# Designing a minibinder against a Thiothrix TlpA family protein

How can one small protein suit a surface that mixes exposed hydrophobic side chains, bare backbone and several arginines? The first call for close packing, the second for well-aimed hydrogen bonds, and the third for compatible charges. That is the problem posed by this site on a TlpA disulfide reductase family protein from Thiothrix.

The target sequence is: MTEINPPLAIPELKLPDMDDKLVDIESMKGKVVVVNFWATWCPPCRREMASLENLYQETKDKNVEVIAVNVGEDTDTVFPFINSLDVIPTFAVLLDKDSSAMKRWKARSLPTTYVVNAEGKVIYRAVGGREFDHPDVVNKIQSGLASD

The starting binder, 81 residues long, is: SKVRIIPSEDGKEYRAIAENGLVLVFKRINGELMPYMDNITDDYEDEEIEEFFDNLVDYFEELDEKYGEDFSEEPEDVYFN

Predicted complex (target, then binder):
């Protein structure tokens, strides 16, 4: 993952989840937020999904949140795809149906993942797939937790 | 450096293969070229990944603007600094 130094203010991220409930990243200040941009037609996105779930399960009680932002698709496409996975994600899945969040976040390819620190600033970017449950990656993500 | 571009049989995808083994696939989704990186390993430095991504995305965006959906039918070698 490429370190973003100095940390950058995040663009707006306010999108419906799979149940049409509006989720705003601003409500997650105080936590590290892993923001993943993906689509169902993206094979490397699918290959990394299990590692994102493993990361989430390892860190959800340690003030780390995972949100997967689906680009350009609707519930009728995303829901059956997620339910077909060997490891079904339990983190939040948001719908960027018009791809406007992908553009505001300047994600030029899939998957692209941002690590947002507890102050709401981007500290890492990953272009392409990763093993997000690898200890070196988990350590970098946890480095965004608040310190006095 | 040299990048080899291979269109898929159905014409809906273009595989760009760099000399260092990086693969970027451009897939046309609803009329837009949407790239994804077909590598998930940590065998590459982040700077290598981002340099090839930026060069190829810029190249394909220029092609899409100039020619639309009707690109070359043959594989094409492209060279970047």
């Amino acid at each position: 993952m490429t370190e973003i130094n100095p940390p950058l203010a995040i663009p707006e991220l306010k999108l419906p989840d799979m149940d049409d409930k509006l989720v705003d990243i601003e409500s997650m200040k105080g936590k590290v937020v892993v923001v993943n941009f993906w689509a169902t037609w993206c094979p490397p996105c699918r290959r990394e999904m299990a590692s994102l779930e493993n990361l989430y399960q390892e860190t959800k009680d340690k003030n780390v949140e995972v949100i997967a932002v689906n680009v350009g698709e609707d519930t009728d496409t995303v829901f059956p795809f997620i339910n077909s996975l060997d490891v079904i994600p339990t983190f939040a899945v948001l719908l960027d149906k018009d791809s406007s969040a992908m553009k505001r976040w300047k994600a030029r390819s899939l998957p692209t993942t941002y690590v947002v620190n507890a102050e709401g600033k981007v500290i890492y970017r990953a272009v392409g797939g990763r093993e997000f449950d690898h200890p070196d990656v988990v350590n970098k993500i946890q480095s965004g937790l608040a310190s006095d | 450096s040299k990048v080899r571009i291979i269109p898929s049989e159905d014409g809906k995808e273009y595989r760009a293969i760099a000399e260092n083994g990086l693969v970027l696939v451009f897939k046309r989704i609803n009329g837009e070229l949407m790239p994804y990186m077909d590598n998930i390993t940590d065998d590459y430095e982040d700077e290598e990944i981002e340099e090839f991504f930026d060069n190829l995305v810029d190249y394909f965006e220029e092609l899409d603007e100039k020619y639309g959906e009707d690109f070359s039918e043959e594989p094409e070698d492209v060279y970047f600094n």

All structures and binding outcomes here are computed, and none has been checked by experiment. Each variant is compared with the baseline, the best design up to that point.

## The first helix and the strands

Does Ile49→Gln, in the binder's first helix, compromise binding? No, it is predicted to match the baseline. Isoleucine rests against the target's Val127, while glutamine finds no lasting partner. Binder Lys27 and Phe53 also lose contacts, so it is unclear why there is no penalty. Isoleucine stays.

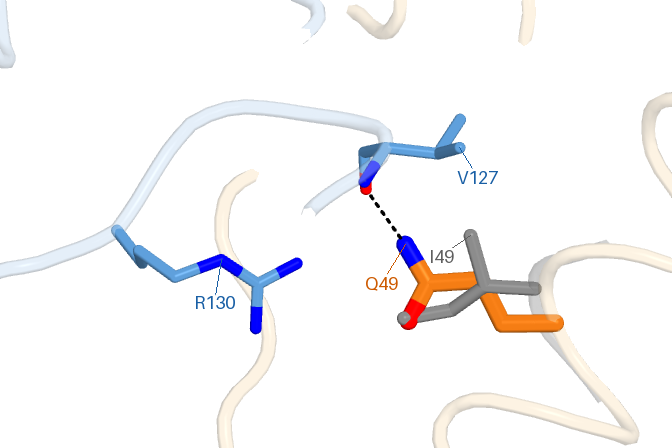
Ile49→Gln near target Val127 and Arg130, with the old side chain gray, the new one orange and target residues blue. Dashes in these pictures mark polar contacts in a single prediction; the text goes by what most predictions agree on, which may be fewer bonds.

What is the expected effect of Ile29→Val, in the binder's third strand? Essentially none. Both side chains lean on the target's Trp41, suggesting that isoleucine's extra carbon adds little. The baseline is unchanged.

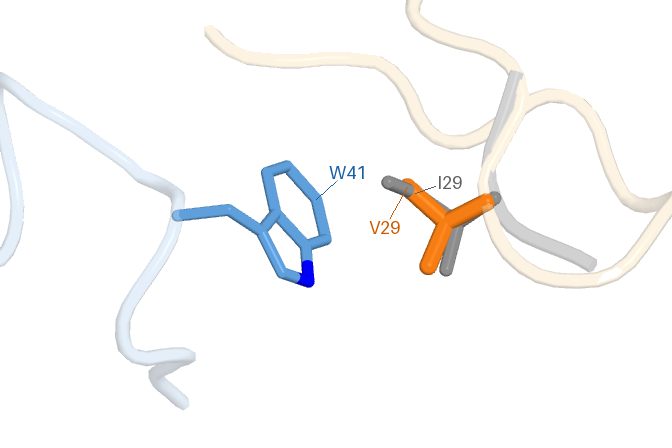
Ile29→Val beside target Trp41.

Which binds more tightly, the Met37→Gln variant or the baseline? The baseline, by prediction. In the binder's fourth strand, Met37 lies against target Gly128 and forms a backbone hydrogen bond with target Leu110. Glutamine keeps neither contact and only grazes target Pro44, while binder Pro35 loses its own backbone bond to Leu110. A side chain can apparently unsettle the backbone pairing around it.

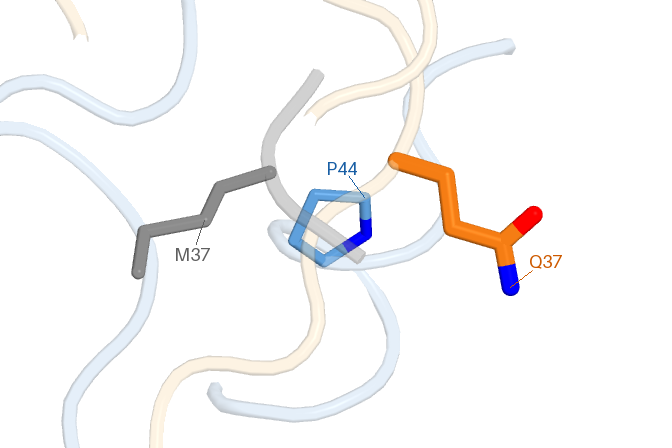
Met37→Gln near target Pro44, with the old binder laid onto the new pose.

## The loop and the helix that follows it

Does Ile40→Tyr, in the binder loop after that strand, weaken binding? No, it is predicted to strengthen it. Isoleucine touches only the target's Gly129. Tyrosine spans Arg47, Glu48, Gly129, Arg130 and Glu131, forming hydrogen bonds with Glu131 and the backbone of Arg47. Next door, binder Thr41 gains bonds to the backbone of target Val127 and Gly129, although binder Asp46 loses its salt bridge to Arg130. A long ring with a polar tip seems well suited to reaching across this polar patch. This variant becomes the baseline.

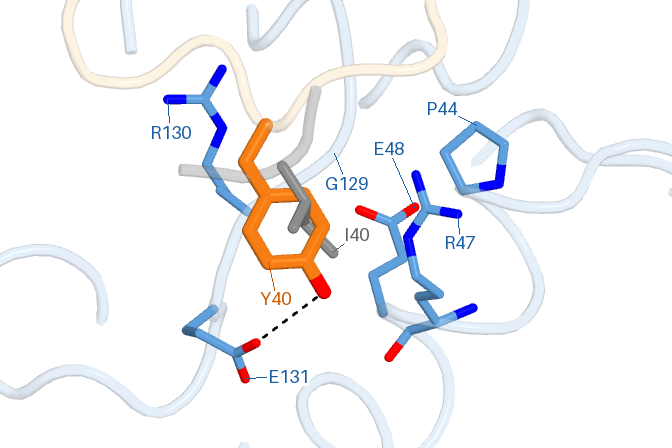
Ile40→Tyr among target Pro44, Arg47, Glu48, Gly129, Arg130 and Glu131.

Does reversing a charge on the binder's helix, with Glu50→Lys, compromise binding? No, the predictions are about level. Glu50 has no steady partner in this baseline, so there may be little to lose, and lysine merely brushes target Arg125. Binder Tyr40 sheds some contacts while binder Tyr44 and Glu45 gain others. Glutamate stays.

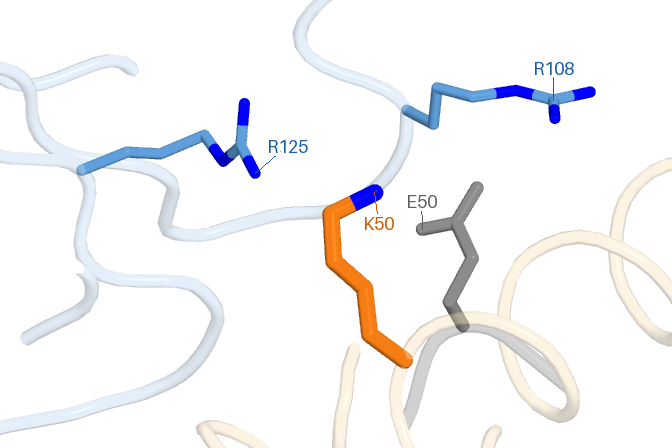
Glu50→Lys near target Arg108 and Arg125.

What should we expect from Ile49→Met? Weaker predicted binding. The flexible methionine hardly reaches target Val127, where isoleucine sits snugly. In the binder's loop, Tyr40 and Thr41 also lose hydrogen bonds to the target's backbone, which may account for part of the cost.

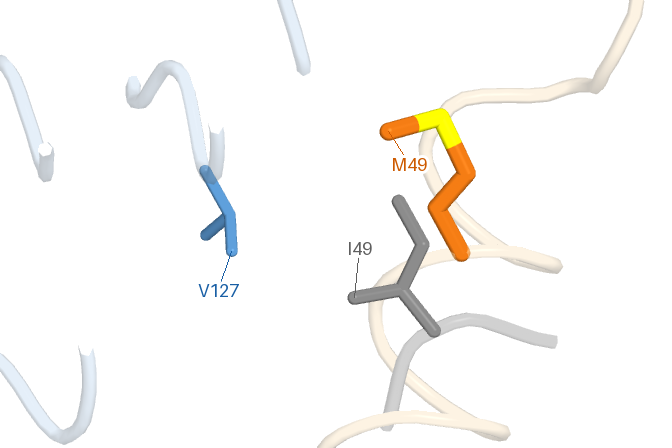
Ile49→Met beside target Val127.

Which is the tighter binder, the Ile49→Tyr variant or the baseline? The models favor the baseline. Despite its size, the ring makes no steady contact with the target, and binder Thr41 loses its bonds to target Arg130 and the Val127 backbone.

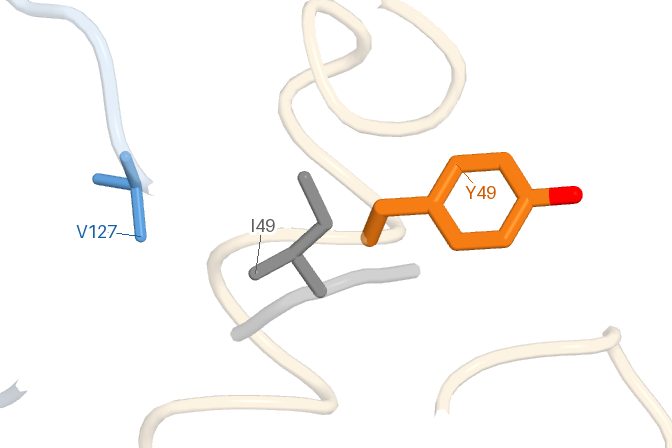
Ile49→Tyr beside target Val127.

Does Ile49→Leu, a mere change of branching, weaken binding? Yes, in the prediction it does. Leucine only skims target Val127, and no other contact changes. Isoleucine's shape may fit better than those of the other hydrophobic residues tried, so it stays. Yet glutamine lost this contact at no apparent cost in the starting design, so the preference may depend on having Tyr40 in the binder.

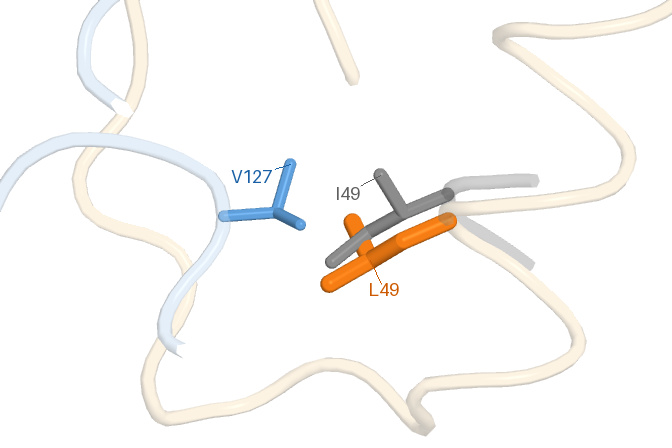
Ile49→Leu beside target Val127.

Does Asp38→Arg, in the binder's loop, compromise binding? Yes, and the predicted loss is large. Aspartate holds the target's Arg47 through a salt bridge and a hydrogen bond from its own backbone. Arginine makes no lasting contact, and binder Thr41 loses its bonds to target Val127, Gly129 and Arg130. Repulsion between the two arginines plausibly displaces the loop.

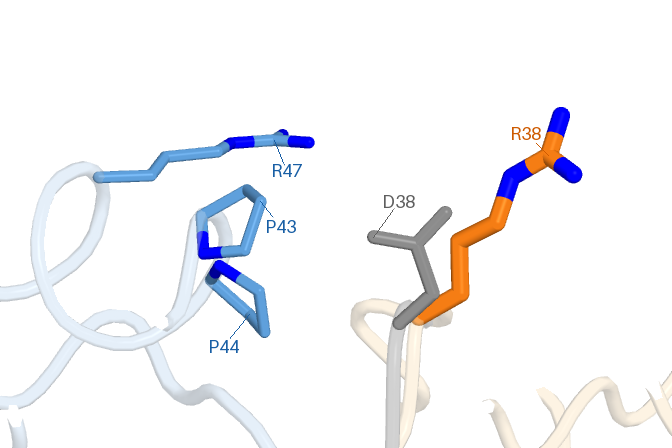
Asp38→Arg near target Pro43, Pro44 and Arg47.

## The strands facing the target's Trp41 and Leu110

What is the expected effect of Tyr36→Lys, in the binder's fourth strand? It is expected to diminish binding greatly. Tyrosine nestles among the target's Trp41, Pro43, Pro44 and Leu110, a nonpolar cluster that suits an aromatic ring. With lysine the complex cannot be placed reliably, so its contacts cannot be read. A flexible, charged chain is probably a poor substitute here.

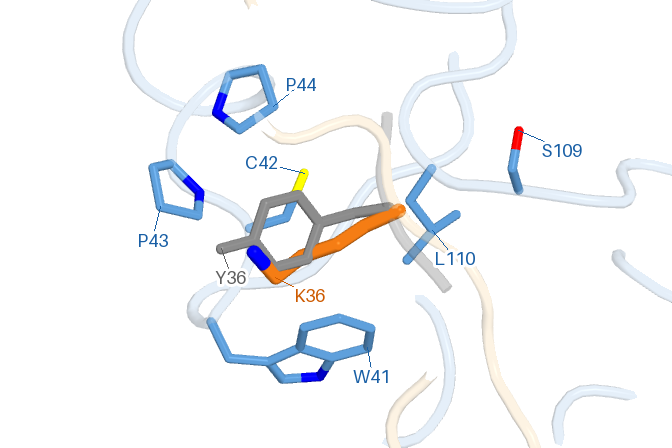
Tyr36→Lys with target Trp41, Cys42, Pro43, Pro44, Ser109 and Leu110.

Which binds more tightly, the Tyr36→Phe variant or the baseline? The baseline is predicted to. Phenylalanine meets the same four target residues, so the contacts do not explain the drop. The hydroxyl seems to matter, although it has no identified hydrogen bond to the target. Tyrosine stays.

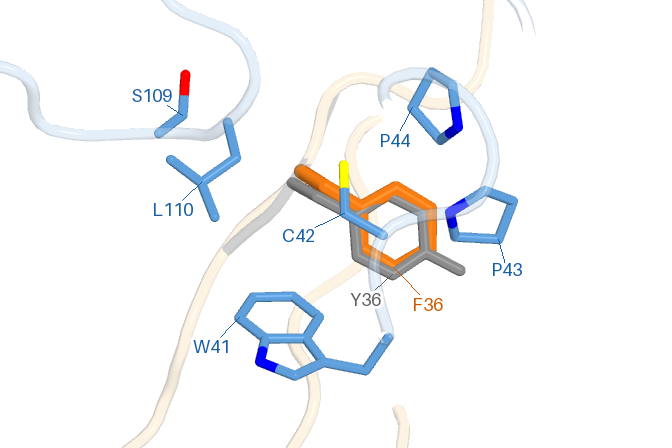
Tyr36→Phe with target Trp41, Cys42, Pro43, Pro44, Ser109 and Leu110.

Does Lys27→Leu, in the binder's third strand, weaken binding? Yes, according to the model. Lysine's long chain lies against target Trp41, which the shorter leucine scarcely reaches in this variant. Binder Tyr36 also loses touch with target Leu110, and binder Thr41 loses its bond to the Val127 backbone.

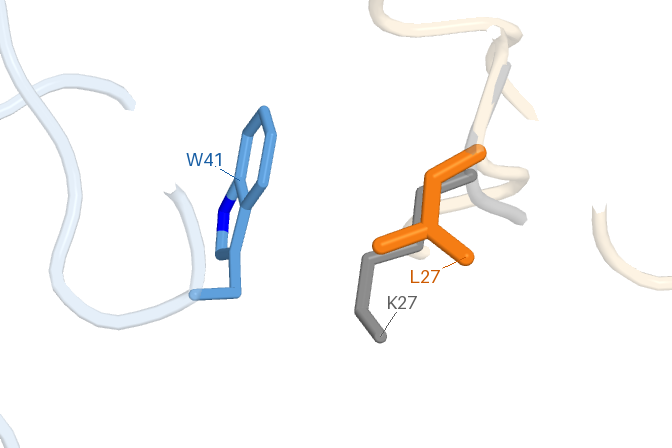
Lys27→Leu beside target Trp41.

Does Met37→Leu compromise binding? Yes, the prediction is weaker. Leucine keeps the contact with target Gly128 but loses the backbone bond to Leu110, and binder Thr41 trades its bond to Val127 for a contact with Gly128. Both replacements for methionine break the Leu110 bond, suggesting that its unbranched, nonpolar chain helps seat the strand. Methionine stays.

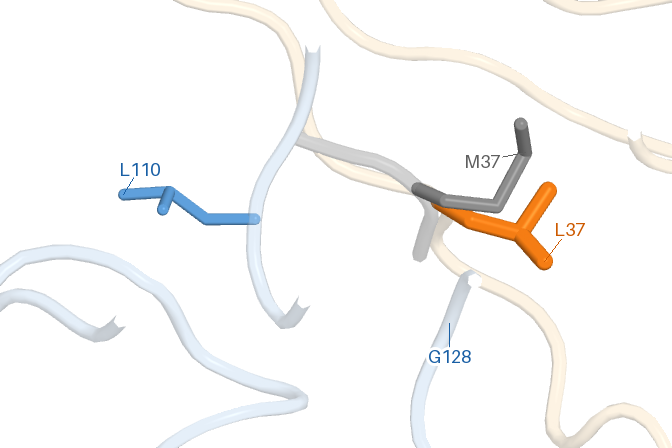
Met37→Leu near target Leu110 and Gly128.

## The helix face and its surroundings

What should we expect from Phe53→Glu, in the binder's first helix? Much stronger predicted binding. Phenylalanine rests against the target's Arg108 and Ser109. Glutamate keeps both contacts, reaches Val127, and forms hydrogen bonds with both the side chain and the backbone of Ser109. The likely reason is that a carboxylate satisfies polar groups that a phenyl ring can only cover, and the nearby positive charge may help. This variant becomes the baseline.

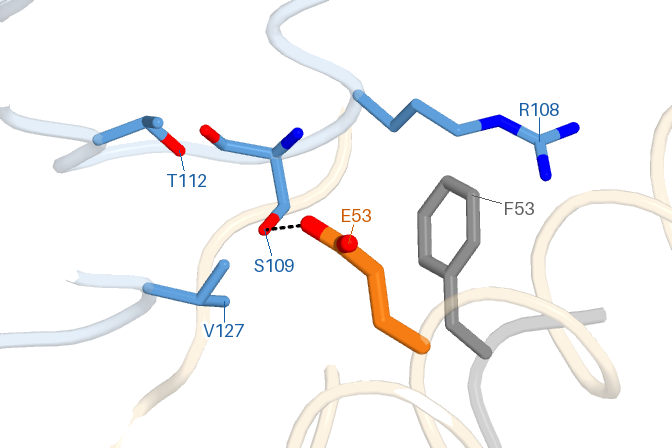
Phe53→Glu among target Arg108, Ser109, Thr112 and Val127.

With Glu53 in the binder, which binds more tightly, the Lys27→Leu variant or the baseline? Neither, as the predictions look equivalent. Here it is lysine that scarcely reaches target Trp41, while leucine settles against it. The cost of this edit evidently depends on the surrounding design. Lysine stays.

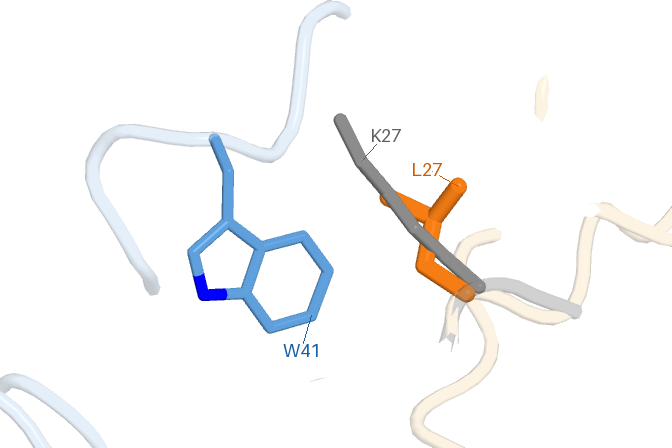
Lys27→Leu beside target Trp41, in the binder carrying Glu53.

Does Asn39→Ser, in the binder's loop, weaken binding? No, predicted binding looks unaffected. Asparagine grazes target Gly129 and serine grazes Arg47, so neither contributes much directly. Binder Tyr40 loses its contacts with both of those residues, with no evident penalty. Asparagine stays.

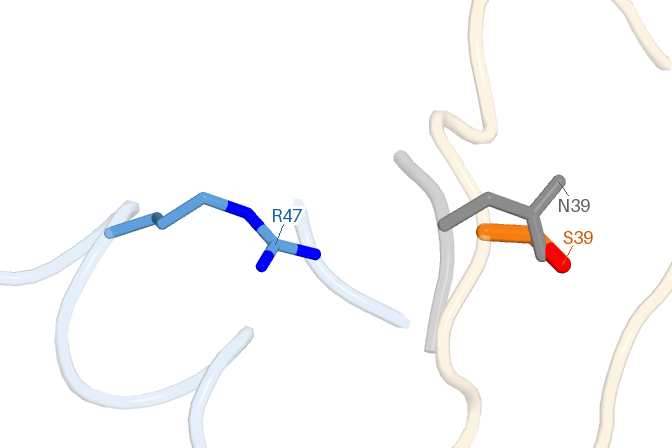
Asn39→Ser near target Arg47.

Does Glu50→Trp compromise binding? No, it is predicted to match the baseline. In this baseline, glutamate forms a hydrogen bond with target Thr2 and a salt bridge with Arg125. Tryptophan instead lies against Arg125 and Val127 and bonds to the Arg125 backbone. One set of contacts seems to make up for the other, and glutamate stays.

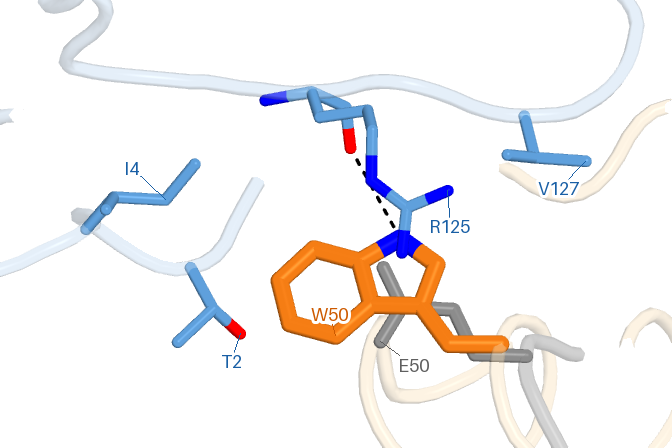
Glu50→Trp among target Thr2, Ile4, Arg125 and Val127.

## What this target wants

The best design carries Ile40→Tyr/Phe53→Glu. It is predicted to bind far better than the start, with a confidently modelled interface.

Its sequence is: SKVRIIPSEDGKEYRAIAENGLVLVFKRINGELMPYMDNYTDDYEDEEIEEFEDNLVDYFEELDEKYGEDFSEEPEDVYFN

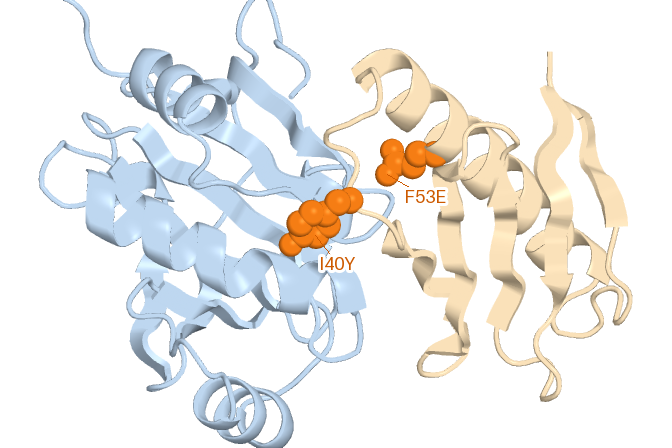
The final complex, with the target pale blue, the binder pale orange and the side chains that differ from the start as orange spheres.

The predictions favor a binder strand that pairs with the backbone of target Leu110 through Pro35 and Met37, with Tyr36 filling the cluster beside target Trp41. In the loop they favor Asp38 facing target Arg47, and Tyr40 reaching from that arginine to Glu131, with binder Thr41 bonded to the backbone nearby. On the helix they favor Ile49 against target Val127 and Glu53 bonded to target Ser109. Binder Asp54, Asp58 and Glu61 form salt bridges with target Arg108, though no variant tests them.

Binder positions 29, 39 and 50 tolerate the edits tried, and position 27 depends on context. Above all, the predictions argue against lysine at 36 and arginine at 38. They also disfavor conservative-looking edits such as Tyr36→Phe, Met37→Leu and Ile49→Leu. Where the target offers polar groups, they favor side chains that both fit the surface and form hydrogen bonds with it.